# Shaping a nanobody against the small subunit of exodeoxyribonuclease 7

A glutamate on one helix of the target, hydrogen-bonded by both CDR1 and CDR2 of the starting nanobody, is the landmark of this site. Around it, more glutamates border a patch of alanine and isoleucine. The target is the exodeoxyribonuclease 7 small subunit from Succinivibrionaceae.

Target sequence: MSDNKMHSLEERFAQLQEIISKLEQGNLSLDESIEAYTAGMKLAASCRSTLDEMQAKVQAAREQAQVVTATNAPSGTNQ

Starting nanobody: QVQLQESGGGLVQPGGSLRLSCAASGTSLYLFTTGWYRQAPGKERELVASIKSSGKLKYAESVEGRFTISRDNVKNTLYLQMNSLKPEDTAMYYCRDIFGTSWGQGTQVTVSS

In silico complex, binder last:
């Protein structure tokens, strides 16, 4: 995963934290609150998608790096 | 739907000034962190300046002291005042939406003698 994707994720997360802070302060109008909430939901979904993608790549790399032996002994014994 | 329209670019001599504008619709700029990016030919886009919803500012080292970002909440418009322009500032300048996935069309700034 390139530094660009990790950096963009950090920026999106920081924006999400800023949105949450604005909503918690309680100073927004109804329309502003709806706009901020909607943006926050879209950002959270975007962040989750990126994290899921990263997790899948890390898991695949771990599986490729591991030595897979014929430790499937239960299937290999056929007893 | 967020729409961004950059303007104010042009050809200027070294030491000159330009003021860029980014008119936004479909989003309230003051609720979010927004900013200006630039891209010179053959280079990656880089952050030039940003402004948080709190009003906190951030500048790239290369432009600090020369550029000023500001926001007009009534007009829902983001500005970049660029002073003491150098040839190295030549680039396409973009404002960015809150998601970082959409860009405006950009406005060209060219600094040459």
């Amino acid at each position: 995963m390139s530094d660009n994707k990790m950096h963009s994720l950090e920026e999106r997360f920081a924006q999400l934290q800023e949105i949450i802070s604005k909503l918690e302060q309680g100073n927004l109008s109804l329309d502003e609150s709806i706009e901020a909430y909607t943006a926050g939901m879209k950002l959270a979904a975007s962040c989750r998608s990126t994290l899921d993608e990263m997790q899948a790549k890390v898991q695949a790399a771990r599986e490729q790096a591991q030595v897979v032996t014929a430790t499937n002994a239960p299937s290999g014994t056929n007893q | 739907q967020v729409q961004l329209q950059e303007s104010g670019g042009g050809l200027v001599q070294p030491g000159g000034s330009l003021r860029l504008s980014c008119a936004a619709s479909g989003t309230s700029l003051y609720l979010f962190t927004t900013g200006w990016y630039r891209q010179a030919p053959g280079k990656e886009r880089e952050l030039v300046a940003s402004i948080k919803s709190s009003g906190k500012l951030k500048y790239a080292e290369s432009v600090e002291g020369r550029f000023t970002i500001s926001r007009d909440n009534v007009k829902n418009t983001l500005y970049l005042q660029m002073n003491s322009l150098k040839p190295e500032d030549t680039a396409m300048y973009y404002c960015r939406d809150i998601f970082g996935t959409s860009w405006g069309q950009g406005t060209q700034v060219t600094v040459s003698s």

Every structure and outcome here comes from computational prediction and assessment of the interface, not from measurement. Numbering runs sequentially along each chain, without an antibody scheme.

The landmark is target E18, held by binder T33 and S53. Each round makes substitutions in the parent sequence, meaning the best nanobody so far.

## Round 1

In T27->S/S28->V/R96->T, the original T27 grazes target E35, S28 hydrogen-bonds to it, and R96 forms a salt bridge with target E11. The predicted verdict is greatly reduced binding. No reliable pose emerges. Losing polar contacts in both CDR1 and CDR3 may be responsible.

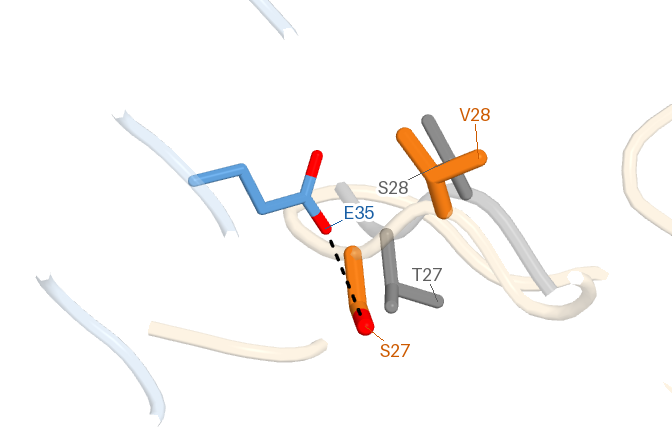
S28->V and T27->S near target E35, with old side chains gray, new ones orange and target residues blue. Each close-up shows one of several predicted models, with close polar atoms joined by dashes; the description keeps to bonds found in a majority of the models.

## Round 2

S28->N/F32->M/R96->N changes the partners of target E35 and E11, plus the ring lying against target Q15, I19, E35, A36 and A39. Predicted affinity goes down sharply. The nanobody cannot be placed with confidence, perhaps partly because flexible methionine is a poor replacement for a flat ring.

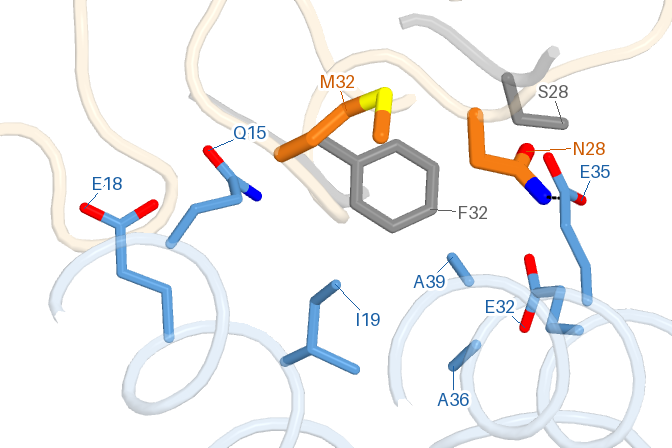
F32->M and S28->N with target Q15, I19, E35, A36 and A39.

## Round 3

T33->I/S53->I/R96->K replaces the hydroxyls bonded to target E18 and the arginine paired with target E11. The computed outcome is a large loss of binding. The pose is uncertain, but surrounding a carboxylate with hydrocarbon in place of its hydrogen-bond donors is plausibly costly.

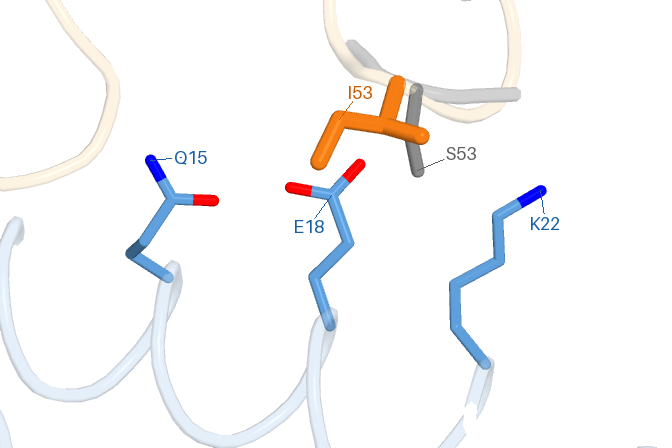
S53->I, overlaid on the parent's pose, with target Q15, E18 and K22.

## Round 4

In L29->F/T33->H/F99->L, the original L29 has no steady partner, T33 bonds to target Q15 and E18, and F99 rests on target A39 and K42. Expected affinity is compromised. No dependable pose shows why, though histidine may fit poorly where threonine sits.

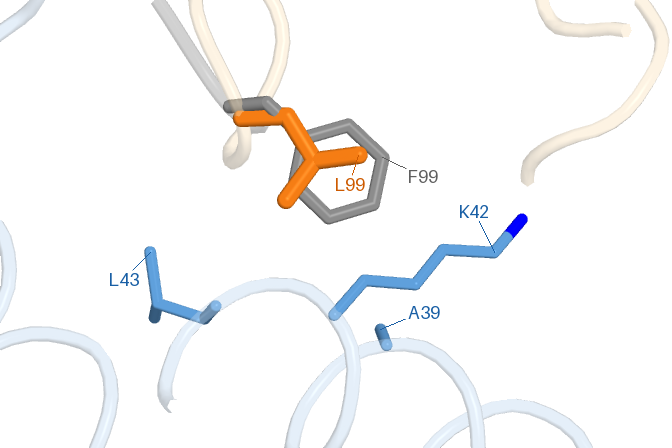
F99->L with target A39, K42 and L43.

## Round 5

F32->L/S54->G/R96->M alters the ring over target I19, a serine skimming target E18, and the bridge to target E11. Introduce these and you get a steep decline in predicted binding. The placement is unresolved, and the result hints that hydrophobicity alone may not suffice at binder position 32.

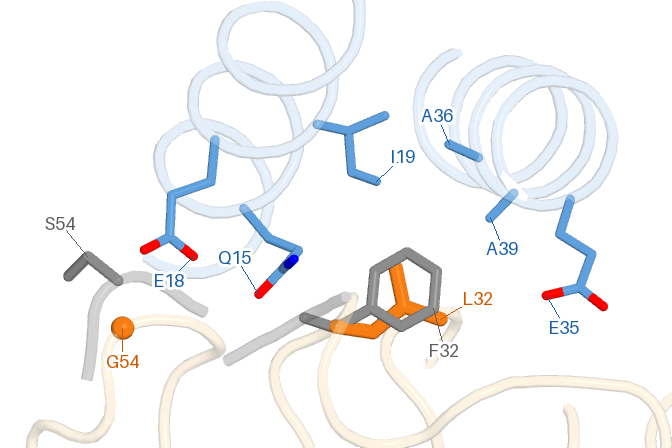
F32->L and S54->G with target Q15, E18, I19 and E35.

## Round 6

S28->N/T33->S/F99->L changes hydrogen-bond partners of target E35, Q15 and E18, and the ring on target A39 and K42. The modelled verdict is reduced binding. The pose shifts, with binder N28 and S33 keeping those polar partners while L99 moves to target L43. New packing on target M6, H7 and E18 apparently fails to compensate for the rearrangement.

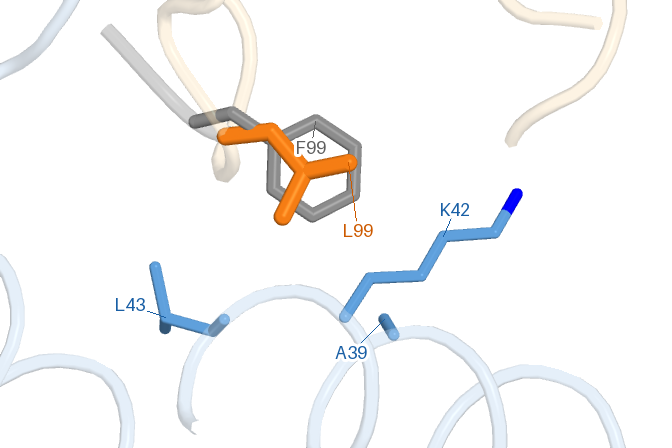
F99->L beside target A39, K42 and L43.

## Round 7

F32->L/K52->P/F99->H replaces both rings touching target A39 and a lysine that brushes target E18. Predicted affinity falls a long way. No convincing pose forms. Lost packing could contribute, as could proline's restriction of the CDR2 backbone.

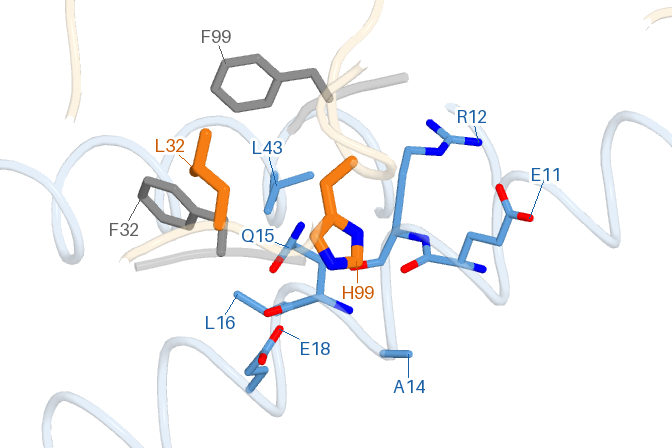
F99->H and F32->L, overlaid on the parent's pose, with target R12, Q15, L16 and L43.

## Round 8

F32->Q/T33->S/R96->Y changes the ring on target I19 and A39, a donor to target E18, and the charge facing target E11. The outcome is a heavy loss of predicted binding, with no trustworthy pose. Polar glutamine probably suits the hydrophobic patch badly, although its effect cannot be separated from the others.

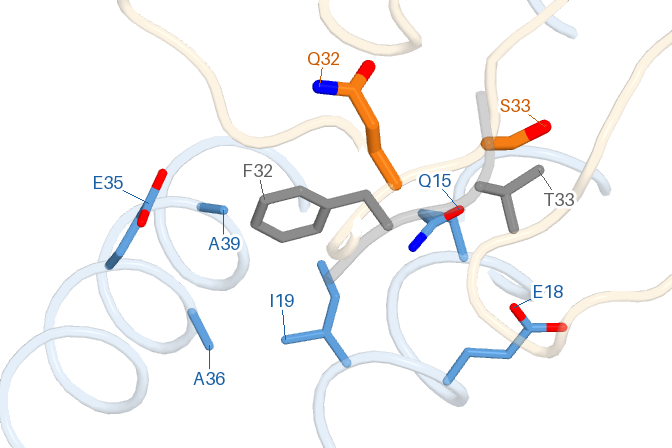
F32->Q and T33->S with target Q15, E18, I19 and A39.

## Round 9

In S28->R/F32->Y/I98->F, the original S28 bonds to target E35, F32 covers the hydrophobic patch, and I98 only skims target Q15, A39 and L43. Predicted affinity is improved, and this variant becomes the parent sequence.

In a shifted pose, binder R28 forms a salt bridge with target E35 and lies along target D31 and E32. Binder Y32 still packs against target Q15, I19 and A39, and adds a hydrogen bond to E35. Binder F98 contacts target H7, R12, Q15 and L43. A cation and a hydroxyl facing acidic residues, together with fuller CDR3 packing, plausibly explain the gain. Binder R96 trades target E11 for the backbone of target K5, so that salt bridge appears dispensable.

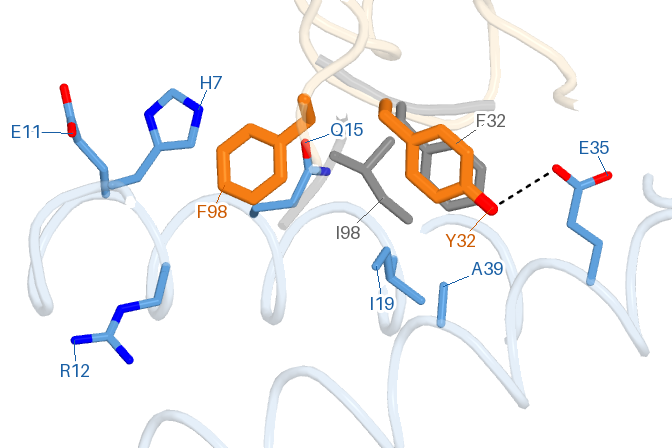
F32->Y and I98->F with target H7, R12, Q15, I19 and E35.

## Round 10

G100->N/T101->L/S102->L changes a CDR3 glycine with no steady contact and two residues that graze target N4. Introduce them and you get a severe decline in computed binding, without a settled pose. The parent's contacts do not explain this, though the loop's shape may depend on glycine.

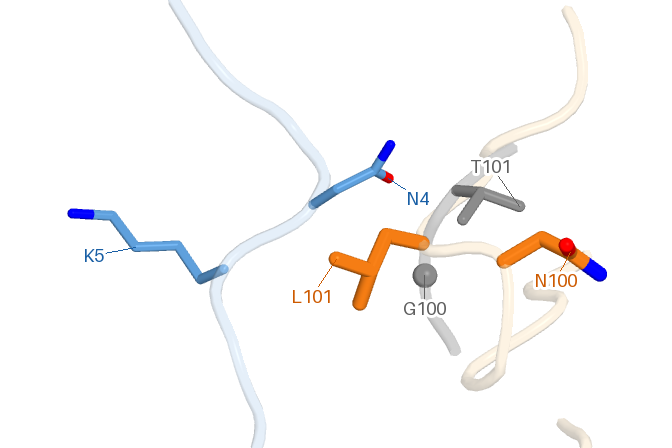
T101->L and G100->N, overlaid on the parent's pose, with target N4 and K5.

## Round 11

R28->K/S53->Y/F98->N alters the bridge to target E35, a donor to target E18, and the ring against target R12 and Q15. The predicted verdict is much weaker binding. The arrangement is uncertain, but tyrosine may be too bulky for the serine's place.

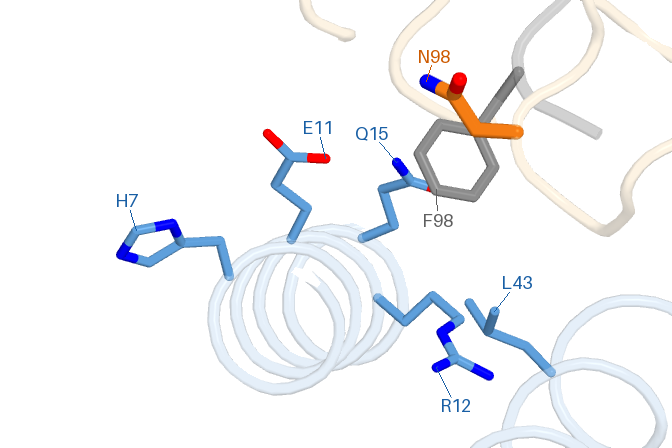
F98->N with target H7, R12, Q15 and L43.

## Round 12

R28->Y/S53->N/F98->K changes the same partners of target E35, E18 and Q15. Predicted affinity drops steeply, and no reliable pose results. Possible costs include removing a cation from the acidic patch and adding one near target R12.

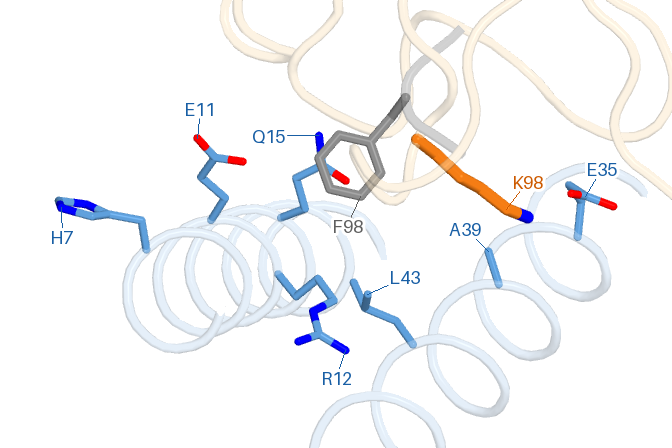
F98->K with target H7, E11, R12 and Q15.

## Round 13

In K52->Y/F98->I/T101->S, the original K52 leans on target E18, F98 spans target H7, R12, Q15 and L43, and T101 brushes target N4. The computed outcome is no real change in binding, so the parent sequence stays.

Binder I98 keeps only target Q15, Y52 hardly reaches target E18, and S101 has no steady partner. Meanwhile, binder T33 and S53 gain contact with E18. Either these changes offset each other, or the F98 ring matters less than its contacts suggest.

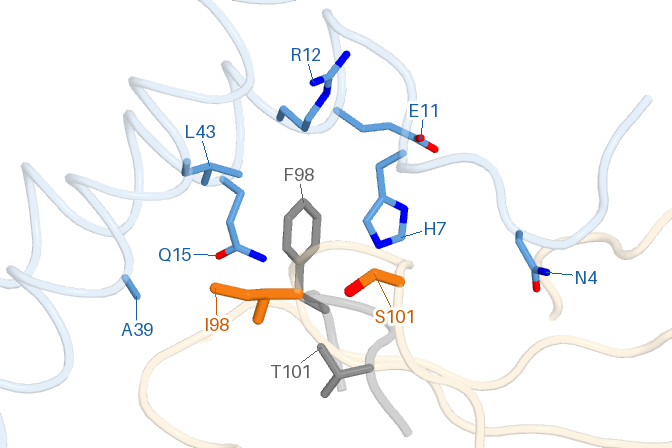
F98->I and T101->S with target N4, H7, R12, Q15 and L43.

## Round 14

T27->N/L31->E/G100->H replaces a threonine grazing target E35, a leucine against target L28 and E35, and the CDR3 glycine. Expected affinity is badly compromised. The pose is unresolved, but a new glutamate would probably be repelled by target E32 and E35.

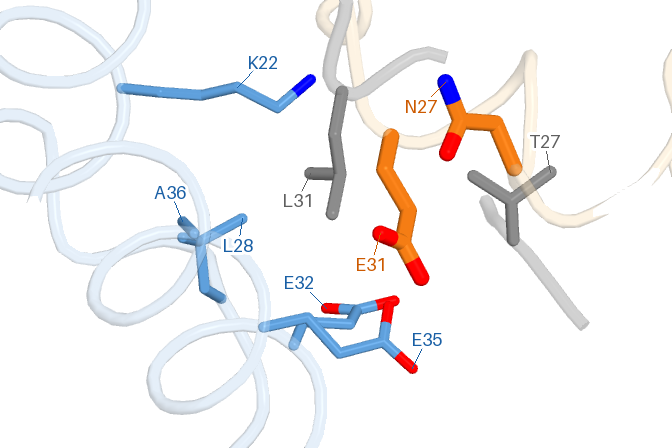
L31->E and T27->N with target L28, E32 and E35.

## Round 15

Y32->I/K52->R/F98->Y alters the ring bonded to target E35, the lysine on target E18, and the ring reaching target L43. Introduce these and predicted binding declines sharply, with no confident placement. Once again, losing the aromatic ring at binder position 32 is a plausible cause.

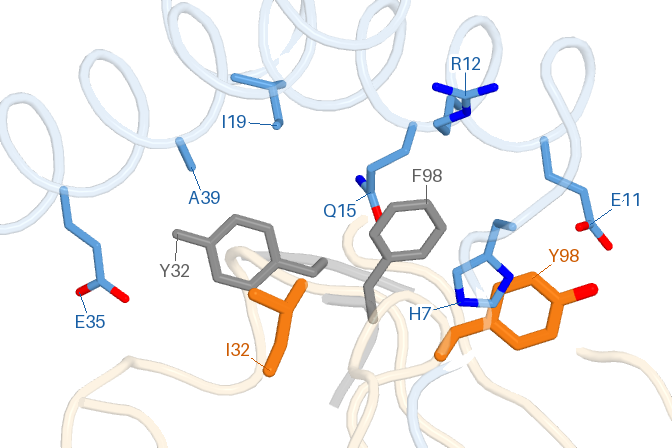
F98->Y and Y32->I, overlaid on the parent's pose, with target R12, Q15, I19 and E35.

## Round 16

In Y30->S/T33->I/F99->S, the original Y30 bonds to target E32, T33 bonds to target Q15 and E18, and F99 rests on target A39. The predicted verdict is improved binding, and this variant becomes the parent sequence.

Binder I33 keeps the backbone bond to target Q15 and packs against A14, Q15 and E18 on that helix. Binder S30 grazes target K22, and S99 meets target L43. Framework Y37 gains a hydrogen bond to target E11, while binder F98 loses its packing on target H7, R12 and L43.

Isoleucine may suit the alanine and the hydrocarbon stems of its polar neighbours. T33->I also appears in round 3, but here binder S53 remains to bond with target E18, which could partly explain the difference.

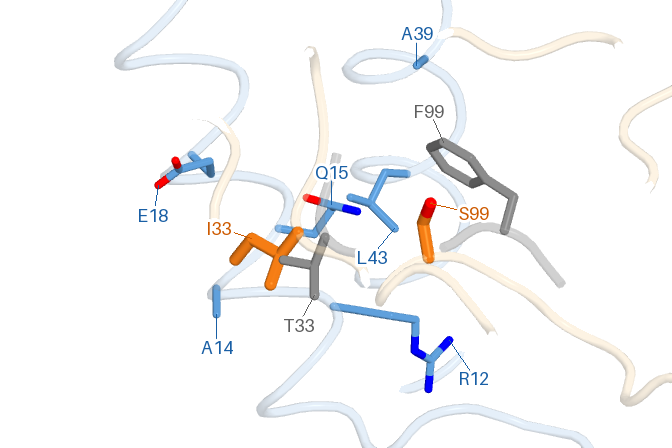
T33->I and F99->S with target A14, Q15, E18, A39 and L43.

## Round 17

L31->Q/Y32->M/S53->T changes the leucine on target L28, the ring spanning target I19 and E35, and the serine bonded to target E18. Predicted affinity goes far down.

Binder Q31 makes only glancing contact, M32 retains just target Q15, and T53 keeps a side-chain bond to target E18 but loses the backbone one. Binder R28 and S54 also lose backbone bonds, suggesting that both loops sit less snugly.

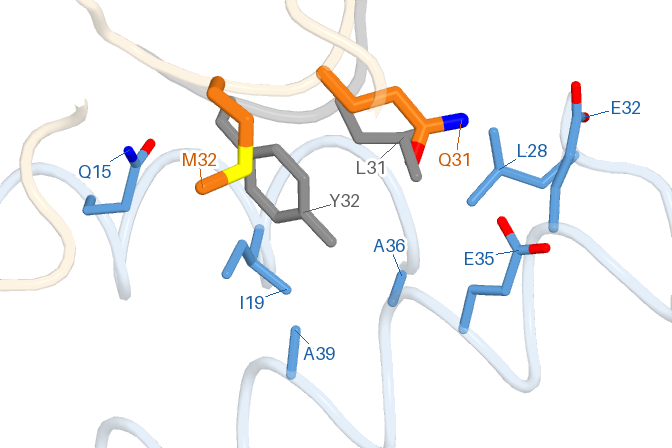
L31->Q and Y32->M with target Q15, I19, L28 and E35.

## Round 18

T27->R/I33->H/S99->N replaces a threonine skimming target E35, the isoleucine on target A14, Q15 and E18, and the serine on target L43. The modelled outcome is a loss of binding.

Binder R27 still only skims E35, and N99 moves to target Q15. Binder H33 keeps the backbone bond but loses isoleucine's packing, a likely contributor to the decline.

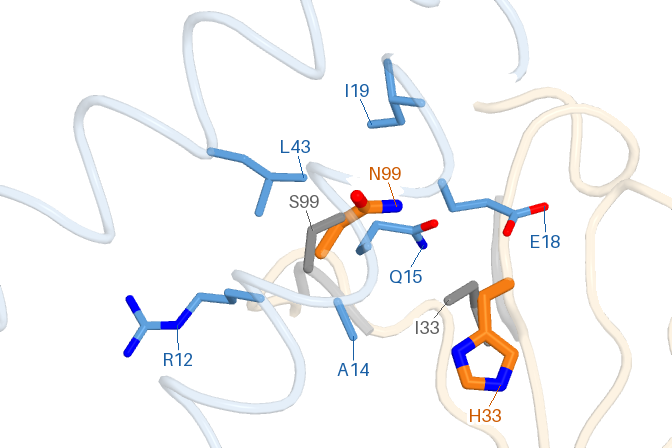
I33->H and S99->N with target A14, Q15, E18 and L43.

## Round 19

In S30->N/I33->N/S54->R, the original S30 brushes target K22, I33 covers target A14, Q15 and E18, and S54 has a backbone bond to E18. Predicted affinity is severely compromised.

The pose shifts and binder N30 stays peripheral. Binder R54 gains a salt bridge with target E18 and touches target S21 and Q25, but binder N33 leaves target A14 and Y37 stops packing against target E11. The new charge pair apparently cannot offset the poorer fit.

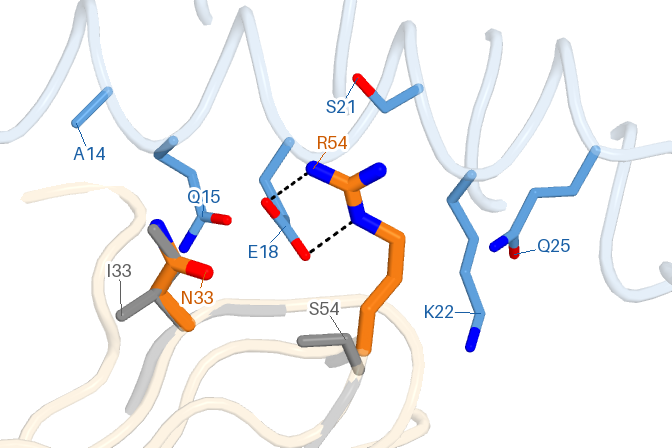
I33->N and S54->R with target A14, E18, S21 and Q25.

## What the target wants

The best design comes from round 16 and carries S28->R/Y30->S/F32->Y/T33->I/I98->F/F99->S. Its predicted binding is far better than the starting nanobody's, and its interface is modelled with moderate confidence.

Final sequence: QVQLQESGGGLVQPGGSLRLSCAASGTRLSLYITGWYRQAPGKERELVASIKSSGKLKYAESVEGRFTISRDNVKNTLYLQMNSLKPEDTAMYYCRDFSGTSWGQGTQVTVSS

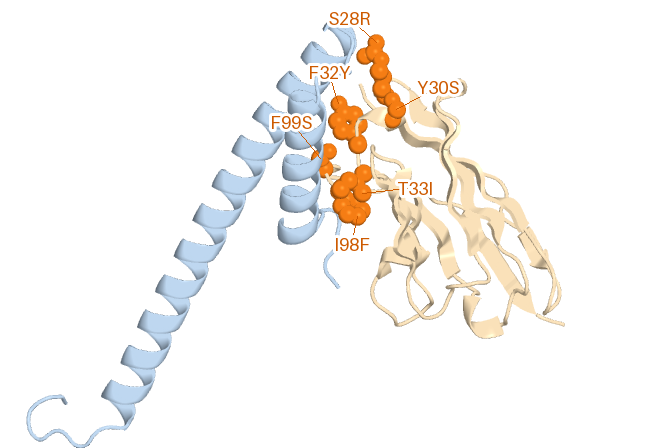
The final complex, with the target pale blue, the binder pale orange and side chains that differ from the start as orange spheres.

Because substitutions always come in groups, preferences at single positions are inferences. In CDR1, the predictions favor arginine at binder position 28 to pair with target E35, and leucine at 31 against target L28. They favor an aromatic ring at 32 over target I19 and A39, with tyrosine also bonding to E35. At 33 they favor isoleucine against target A14 and Q15, alongside a small serine at binder position 53 that hydrogen-bonds to target E18.

Binder K52 and S54 add support at E18, and framework Y37 engages target E11. CDR3 seems less dependent on rings, since competitive designs hold phenylalanine or isoleucine at 98, and the best has serine at 99.

The predictions argue against polar or acidic residues at binder position 31, nonaromatic ones at 32, histidine or asparagine at 33, and anything larger than serine at 53. They also favor keeping binder R96 and G100, because every variant that replaces either has much weaker predicted binding.